Edits to a minibinder against a DUF5082 domain-containing protein from Bacillota

Target sequence: MSKSELIAQINKIHAIVNTSREKLKKLLAAKSKVDTIEIALKYIPENAESIKDSYDLYGAPYDVMATDEKQVITQANTDFKKVRETVSNELEQAIKQENTIISSNSYLLESLQKQLS

Starting binder, the first reference: MIDADIIIQAEDVRQAALILKQMGGFGSRDFKKAIKKLQKSAGKLAKKNGNKKGKKALKEIIAAFEAEFS

Predicted starting complex, target first:
């Protein structure tokens, strides 16, 4: 490989690594944000003070809700948690992929730079 | 009344999905299934929510998710 071909390849790999590093920074920030989301939907009737005094203080006031409303809230909580989990897993896979791209191309870059020197 | 924090929680999930989409990693089958299920259950919750602010917030979250997948 000629010196000019080595330089061209080094520049291409350097751009690949820089692009992956920028993606990784955004992915890590997004994963941290997603992993800190707390999902806790509640049904609170309009006169919550009266329910607060009755029996189920500040937890899920399921004793004063209709059964179908309890099921709807429970399902929504489950579905939000599933979306959070799915997004976190996809972000984790993307992070692993970018780390692999960075490490393999950084190794190649080091080898090519030694050839040039 | 639905806890007002659901707007913030759903918006954070939407922003993470948007970042993933911009990077070309968006659109797994599992994620699309999970979003579809959430749209249905959030829709049911919006209909039963007596709080106007909470109802509006859930409708906006549903609309934002549909925009991500249309």

Every structure and binding outcome here was predicted, and nothing was measured.

The first variant had leucine in place of binder Met1, glutamate in place of Asp3 and glycine in place of Ala34, and it ranked lower. It could not be docked reliably. Met1 and Asp3 had only grazed the target, whereas Ala34 had rested against target Lys82 and Val83. Glycine may have weakened that contact and the binder's second helix.

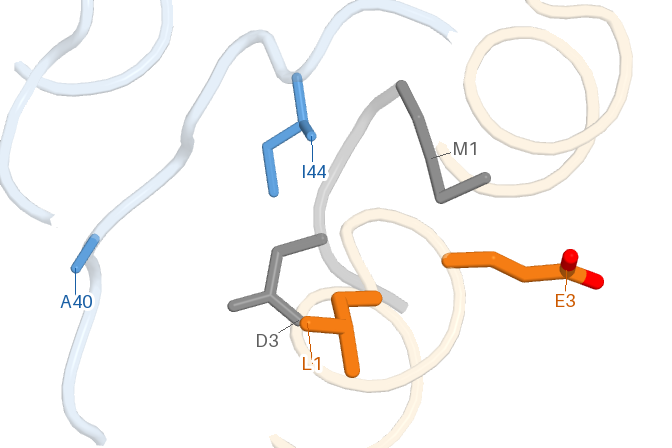
Leucine for Met1 and glutamate for Asp3, overlaid on the reference pose near target Ala40 and Ile44, with old side chains gray, new ones orange and target residues blue. These views use one predicted model apiece and draw its polar contacts as dashes; only those that persist from model to model count as bonds in the text.

Alanine in place of binder Val13, tyrosine in place of Leu20 and valine in place of Ala34 were together predicted to be very damaging. The binding mode became uncertain. Val13 had met target Ile37, and Leu20 had met target Glu90 and Leu91, so lost nonpolar surface at position 13 or crowding at 20 or 34 could have been responsible.

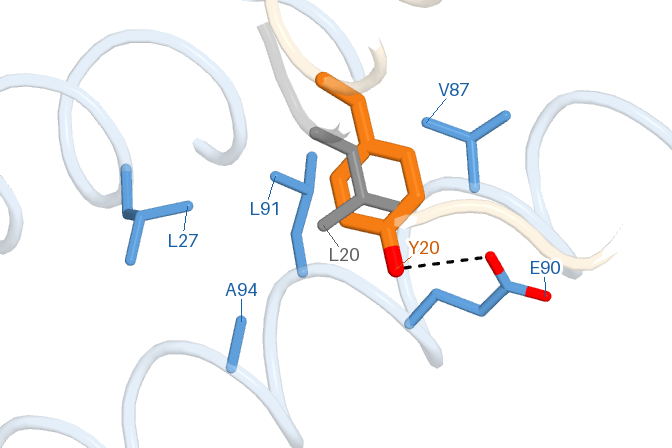
Tyrosine for Leu20, near target Val87, Glu90 and Leu91.

With valine in place of binder Ile6, phenylalanine in place of Ile35 and arginine in place of Leu45, the design ranked far lower. No dependable complex emerged. The original residues had covered nonpolar target side chains: Leu41 and Phe80, Val83, and Val72, respectively. Altered size or added charge may have spoiled this fit.

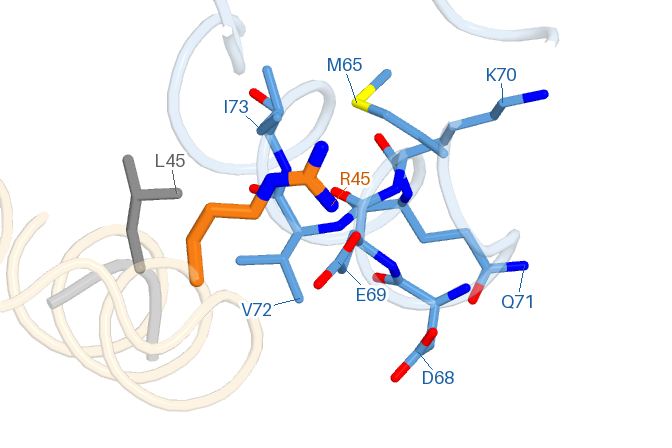
Arginine for Leu45, overlaid on the reference pose near target Val72 and Ile73.

Glutamine in place of binder Ser41, alone, was predicted to be very harmful. Serine had lain against target Gln75 and Ala76 and hydrogen-bonded to Asp79, while the variant lacked a reliable placement. Glutamine can also form hydrogen bonds, so its greater length was the likelier problem.

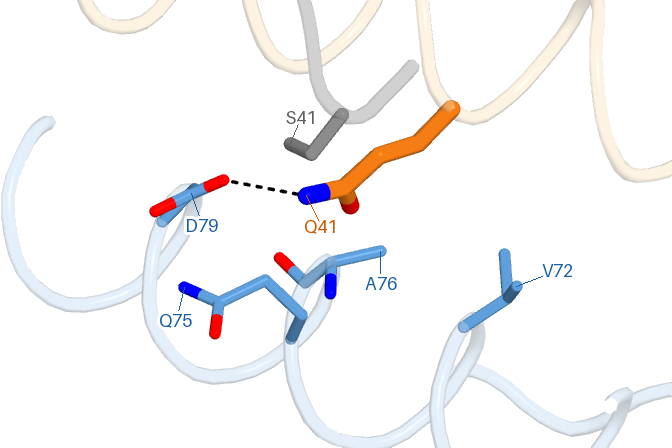
Glutamine for Ser41, near target Gln75, Ala76 and Asp79.

A variant with glutamine in place of binder Asp3 and leucine in place of both Ala16 and Ile19 ranked lower. Its position on the target was unresolved. The original residues had made only marginal contact, although Ala16 faced target Ala30, Val34, Val87 and Leu91, where leucine may have lacked room.

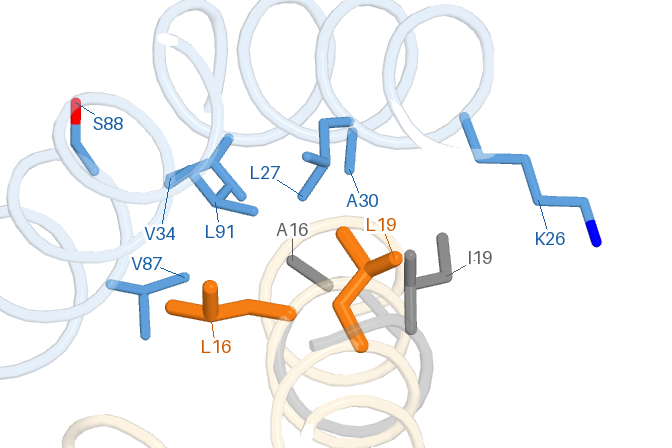
Leucine for Ala16 and Ile19, overlaid on the reference pose near target Ala30, Val34 and Val87.

Asparagine in place of Asp5, in the binder's first helix, was predicted to be helpful and gave a new reference. The edit removed a negative charge, but neither residue touched the target consistently, and binder Gln9 stopped resting against target Glu38. The contacts did not explain the gain.

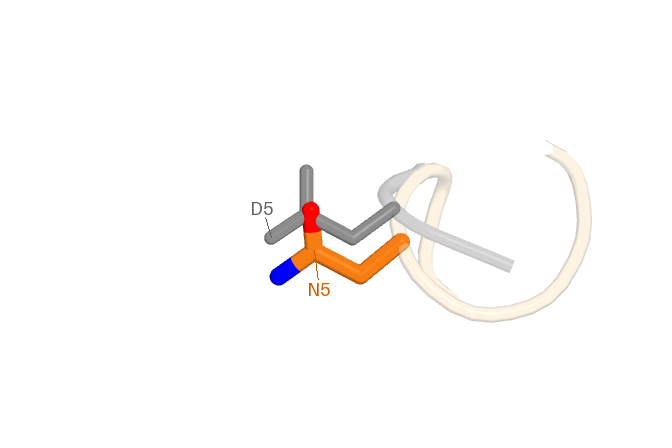
Asparagine for Asp5, with no target residue close enough to draw.

Lysine in place of binder Asp12, methionine in place of Ala16 and glutamine in place of Ser41 ranked far lower as a set. The variant had no trustworthy docking. Asp12 had formed a salt bridge with target Lys33, but its loss could not be blamed, since the Ser41 edit had already been very damaging alone.

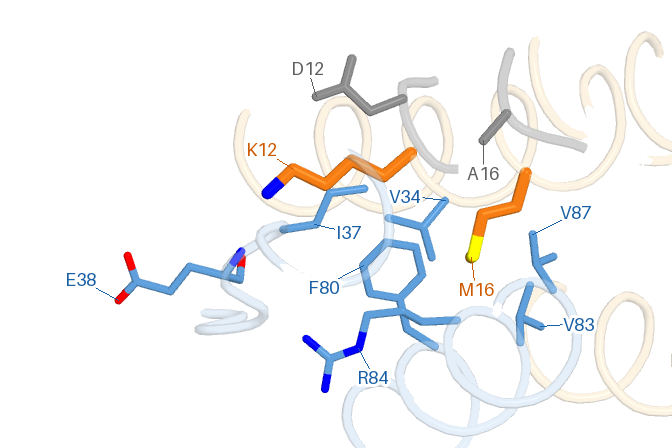
Methionine for Ala16 and lysine for Asp12, overlaid on the reference pose near target Val34, Ile37 and Glu38.

Leucine in place of binder Gln15 was predicted to be highly damaging. The complex became uncertain even though this first-helix glutamine had no persistent contact with the target, so the interface offered no explanation.

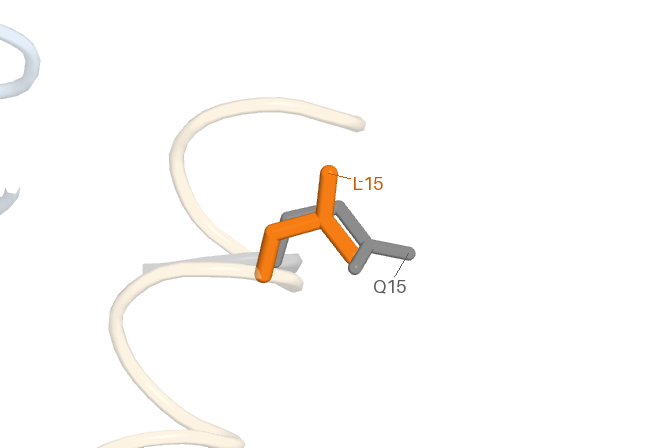
Leucine for Gln15, with no target residue close enough to draw.

Leucine in place of binder Ala10 was predicted to be harmless, ranking about level with the reference, and was not kept. Both residues lay against target Phe80. There was apparently room for a larger nonpolar group, but it reached no new partner.

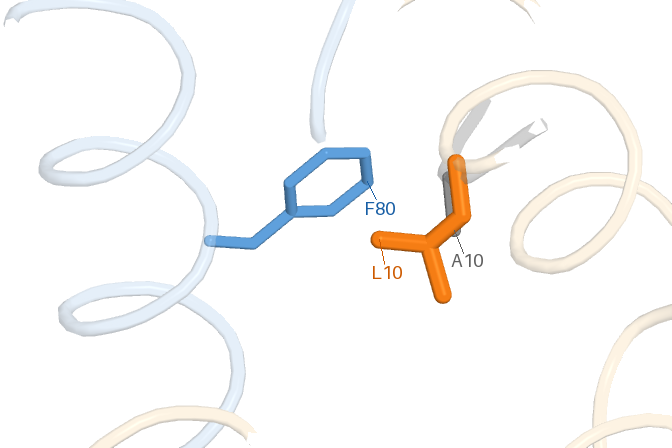
Leucine for Ala10, beside target Phe80.

Histidine in place of binder Phe31, glycine in place of Leu38 and methionine in place of Lys48 together ranked far lower. No reliable complex was obtained. Phe31 had covered target Thr86 and Val87, Leu38 had covered Asp79, Phe80 and Val83, and Lys48 had formed a salt bridge with Asp68. Losing nonpolar surface, helix stability or the charge pair could each have contributed.

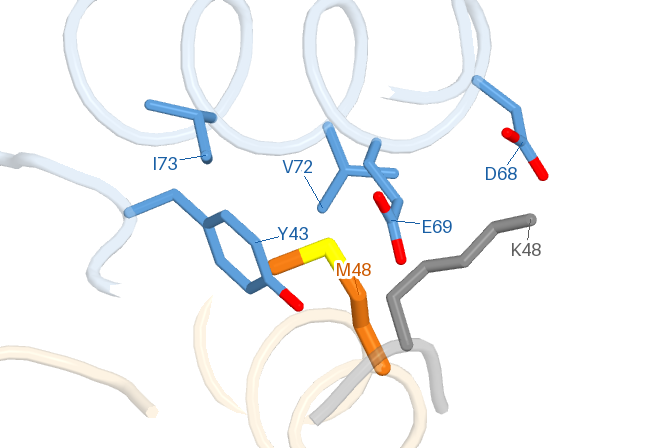
Methionine for Lys48, near target Tyr43, Asp68 and Val72.

The combination of valine in place of binder Leu38, threonine in place of Ser41 and arginine in place of Leu45 was predicted to be very harmful. Its docking was indeterminate. Valine and threonine branch near the backbone and suit helices less well, and arginine put a charge where leucine had met target Leu41, Val72 and Ile73. Their effects could not be separated.

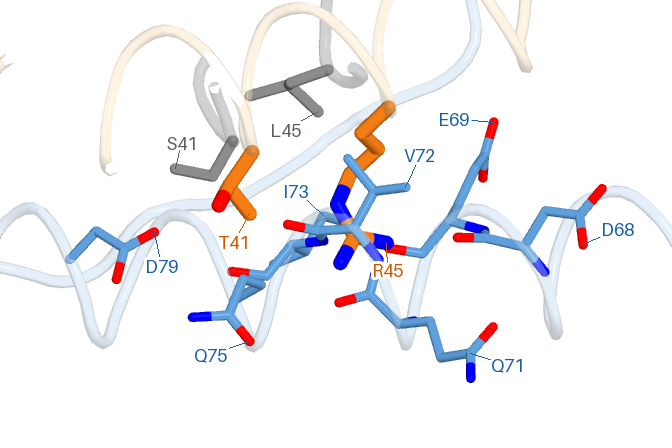
Arginine for Leu45 and threonine for Ser41, overlaid on the reference pose near target Val72, Gln75 and Asp79.

Lysine in place of binder Asp12, alanine in place of Leu38 and arginine in place of Lys48 were predicted to be advantageous, and all entered the reference. Position 12 traded its salt bridge with target Lys33 for contact with Ile37 and Glu38, including a hydrogen bond to the Glu38 backbone. Binder Ala38 still met target Asp79 and Phe80 but not Val83. Binder Arg48 lay against target Val72, without the earlier salt bridge to Asp68. Binder Gln9 moved its hydrogen bond from the backbone of target Glu38 to that of Ala40. The smaller, helix-friendly alanine may have let the binder reseat, although no edit could be credited individually.

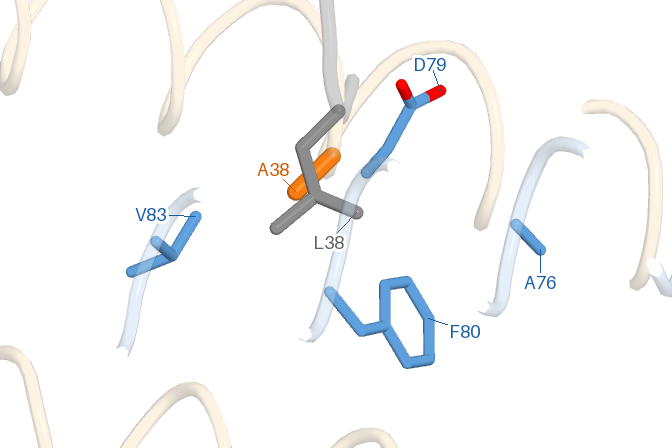
Alanine for Leu38, near target Asp79, Phe80 and Val83.

With aspartate in place of binder Ile2, leucine in place of Val13 and alanine in place of Ile35, the variant ranked higher and became the reference. Asp2 reached target Ile44, whereas Ile2 had only brushed Glu69 and Ile73. Leu13 kept valine's contacts with target Phe80 and Val83, while Ala35 largely withdrew from Val83. Binder Asn5 now hydrogen-bonded to the backbone of target Ala40, although binder Ile6 and Leu45 lost some contact. The edits may jointly have improved the first helix's fit along the target loop.

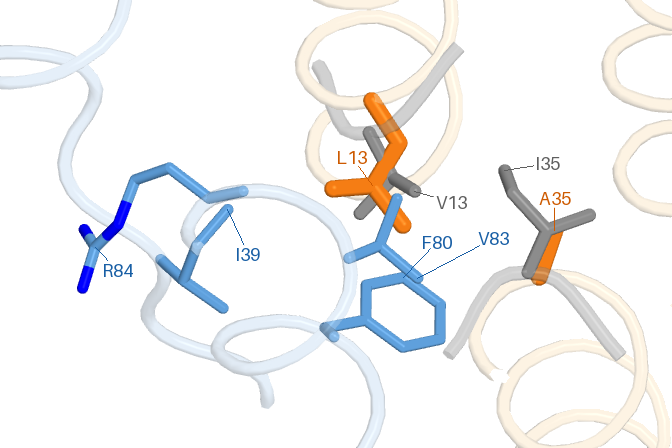
Leucine for Val13 and alanine for Ile35, near target Ile39, Phe80 and Val83.

Leucine in place of binder Gly24, alanine in place of Asp30 and glutamine in place of Ser41 ranked far lower. The variant could not be placed with confidence. Gly24, in the binder's loop, had no lasting target contact, and Asp30 had touched target Thr86. Glutamine again displaced the serine bonded to target Asp79, which might alone have sufficed.

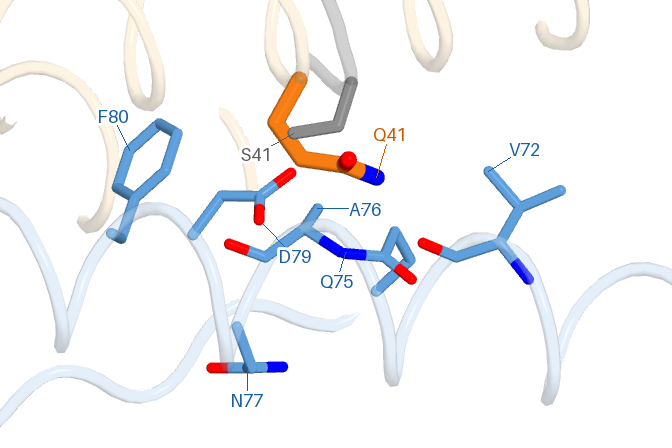
Glutamine for Ser41, overlaid on the reference pose near target Gln75, Ala76 and Asp79.

Lysine in place of binder Gln9, glutamate in place of Lys12 and arginine in place of Phe31 were predicted to be severely damaging. The binder shifted, leaving positions 9 and 12 with only target Ile37, and the hydrogen bonds from binder Asn5, Gln9 and Lys12 to the target loop's backbone disappeared. Binder Arg31 gained a salt bridge with target Glu90 but lost phenylalanine's contact with Val83. The new charge pair apparently could not offset these losses.

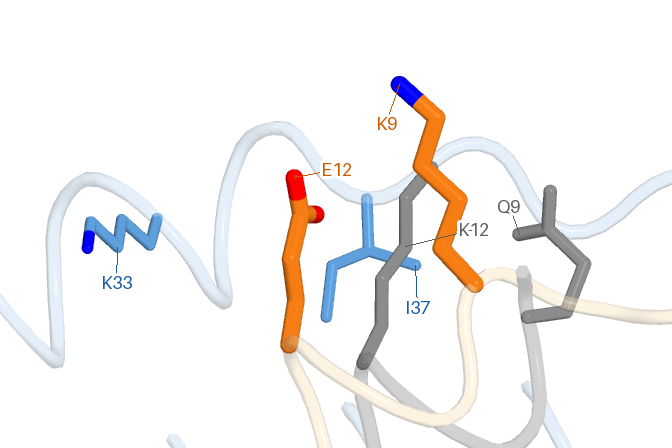
Glutamate for Lys12 and lysine for Gln9, with the old binder overlaid on the new pose near target Lys33 and Ile37.

Alanine in place of binder Met23 was predicted to be tolerated, with essentially no change in rank, and was not adopted. Methionine had lain against target Lys26, Leu27, Ala30 and Leu91, which alanine at most skimmed. This end of the interface therefore seemed to contribute little.

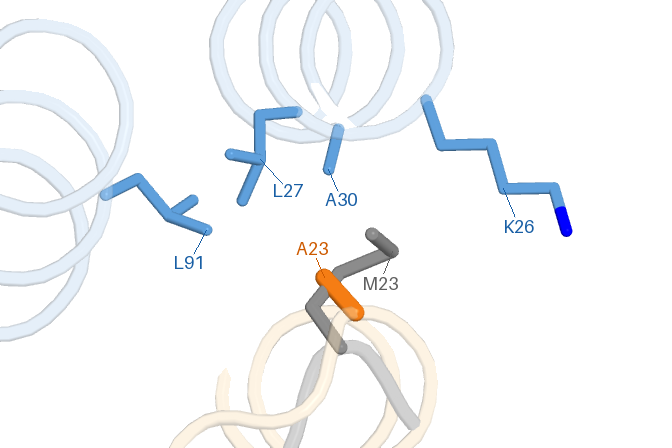
Alanine for Met23, near target Lys26, Leu27, Ala30 and Leu91.

Alanine in place of binder Asp30, alone, ranked far lower. Contact with target Thr86 became faint, and binder Lys12 lost touch with target Ile39. These small changes hardly explained so large a drop. Aspartate often stabilizes the start of a helix, and it may have done so in the second helix here.

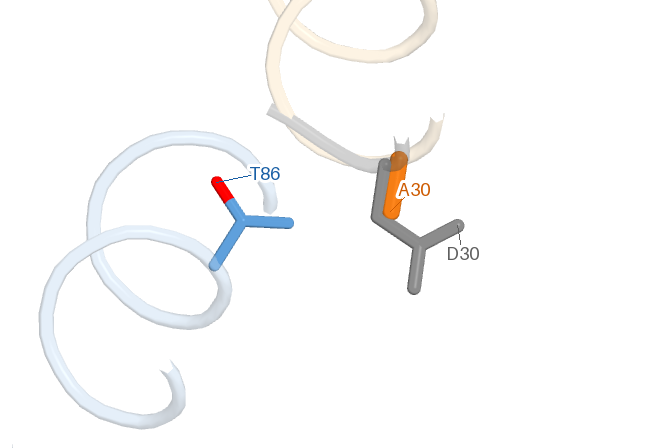
Alanine for Asp30, beside target Thr86.

The best design carried Asp2, Asn5, Lys12, Leu13, Ala35, Ala38 and Arg48. It ranked far above the starting binder, and its interface was predicted with confidence.

Final sequence: MDDANIIIQAEKLRQAALILKQMGGFGSRDFKKAAKKAQKSAGKLAKRNGNKKGKKALKEIIAAFEAEFS

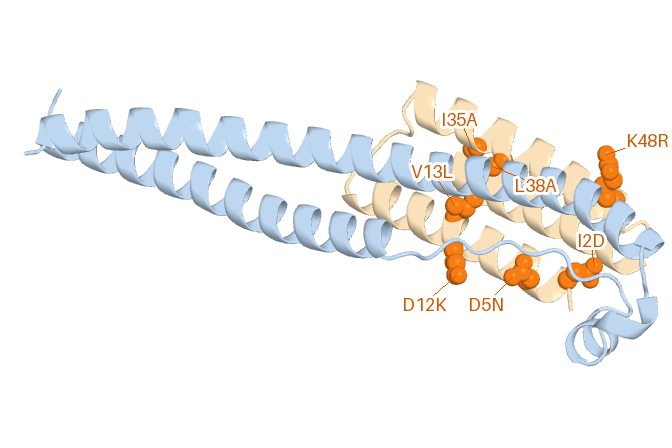
The final complex, with the target pale blue, the binder pale orange and side chains that differ from the start as orange spheres.

Overall, the predictions favored polar side chains at binder positions 5, 9 and 12 that hydrogen-bond to the backbone of the target loop from Glu38 to Lys42. They favored nonpolar Leu13, Leu20 and Phe31 over target Phe80, Val83, Val87 and Leu91, and Leu45 against target Leu41, Tyr43 and Val72. Alanines at binder positions 34, 35 and 38 suited the second helix, although most of these preferences rested on combined edits. Single edits supported asparagine at position 5 and keeping Gln15, Asp30 and the small Ser41 bonded to target Asp79, while positions 10 and 23 tolerated a change in size. The predictions argued against lengthening position 41 and, less directly, against glycine in the second helix or arginine at positions 31 and 45.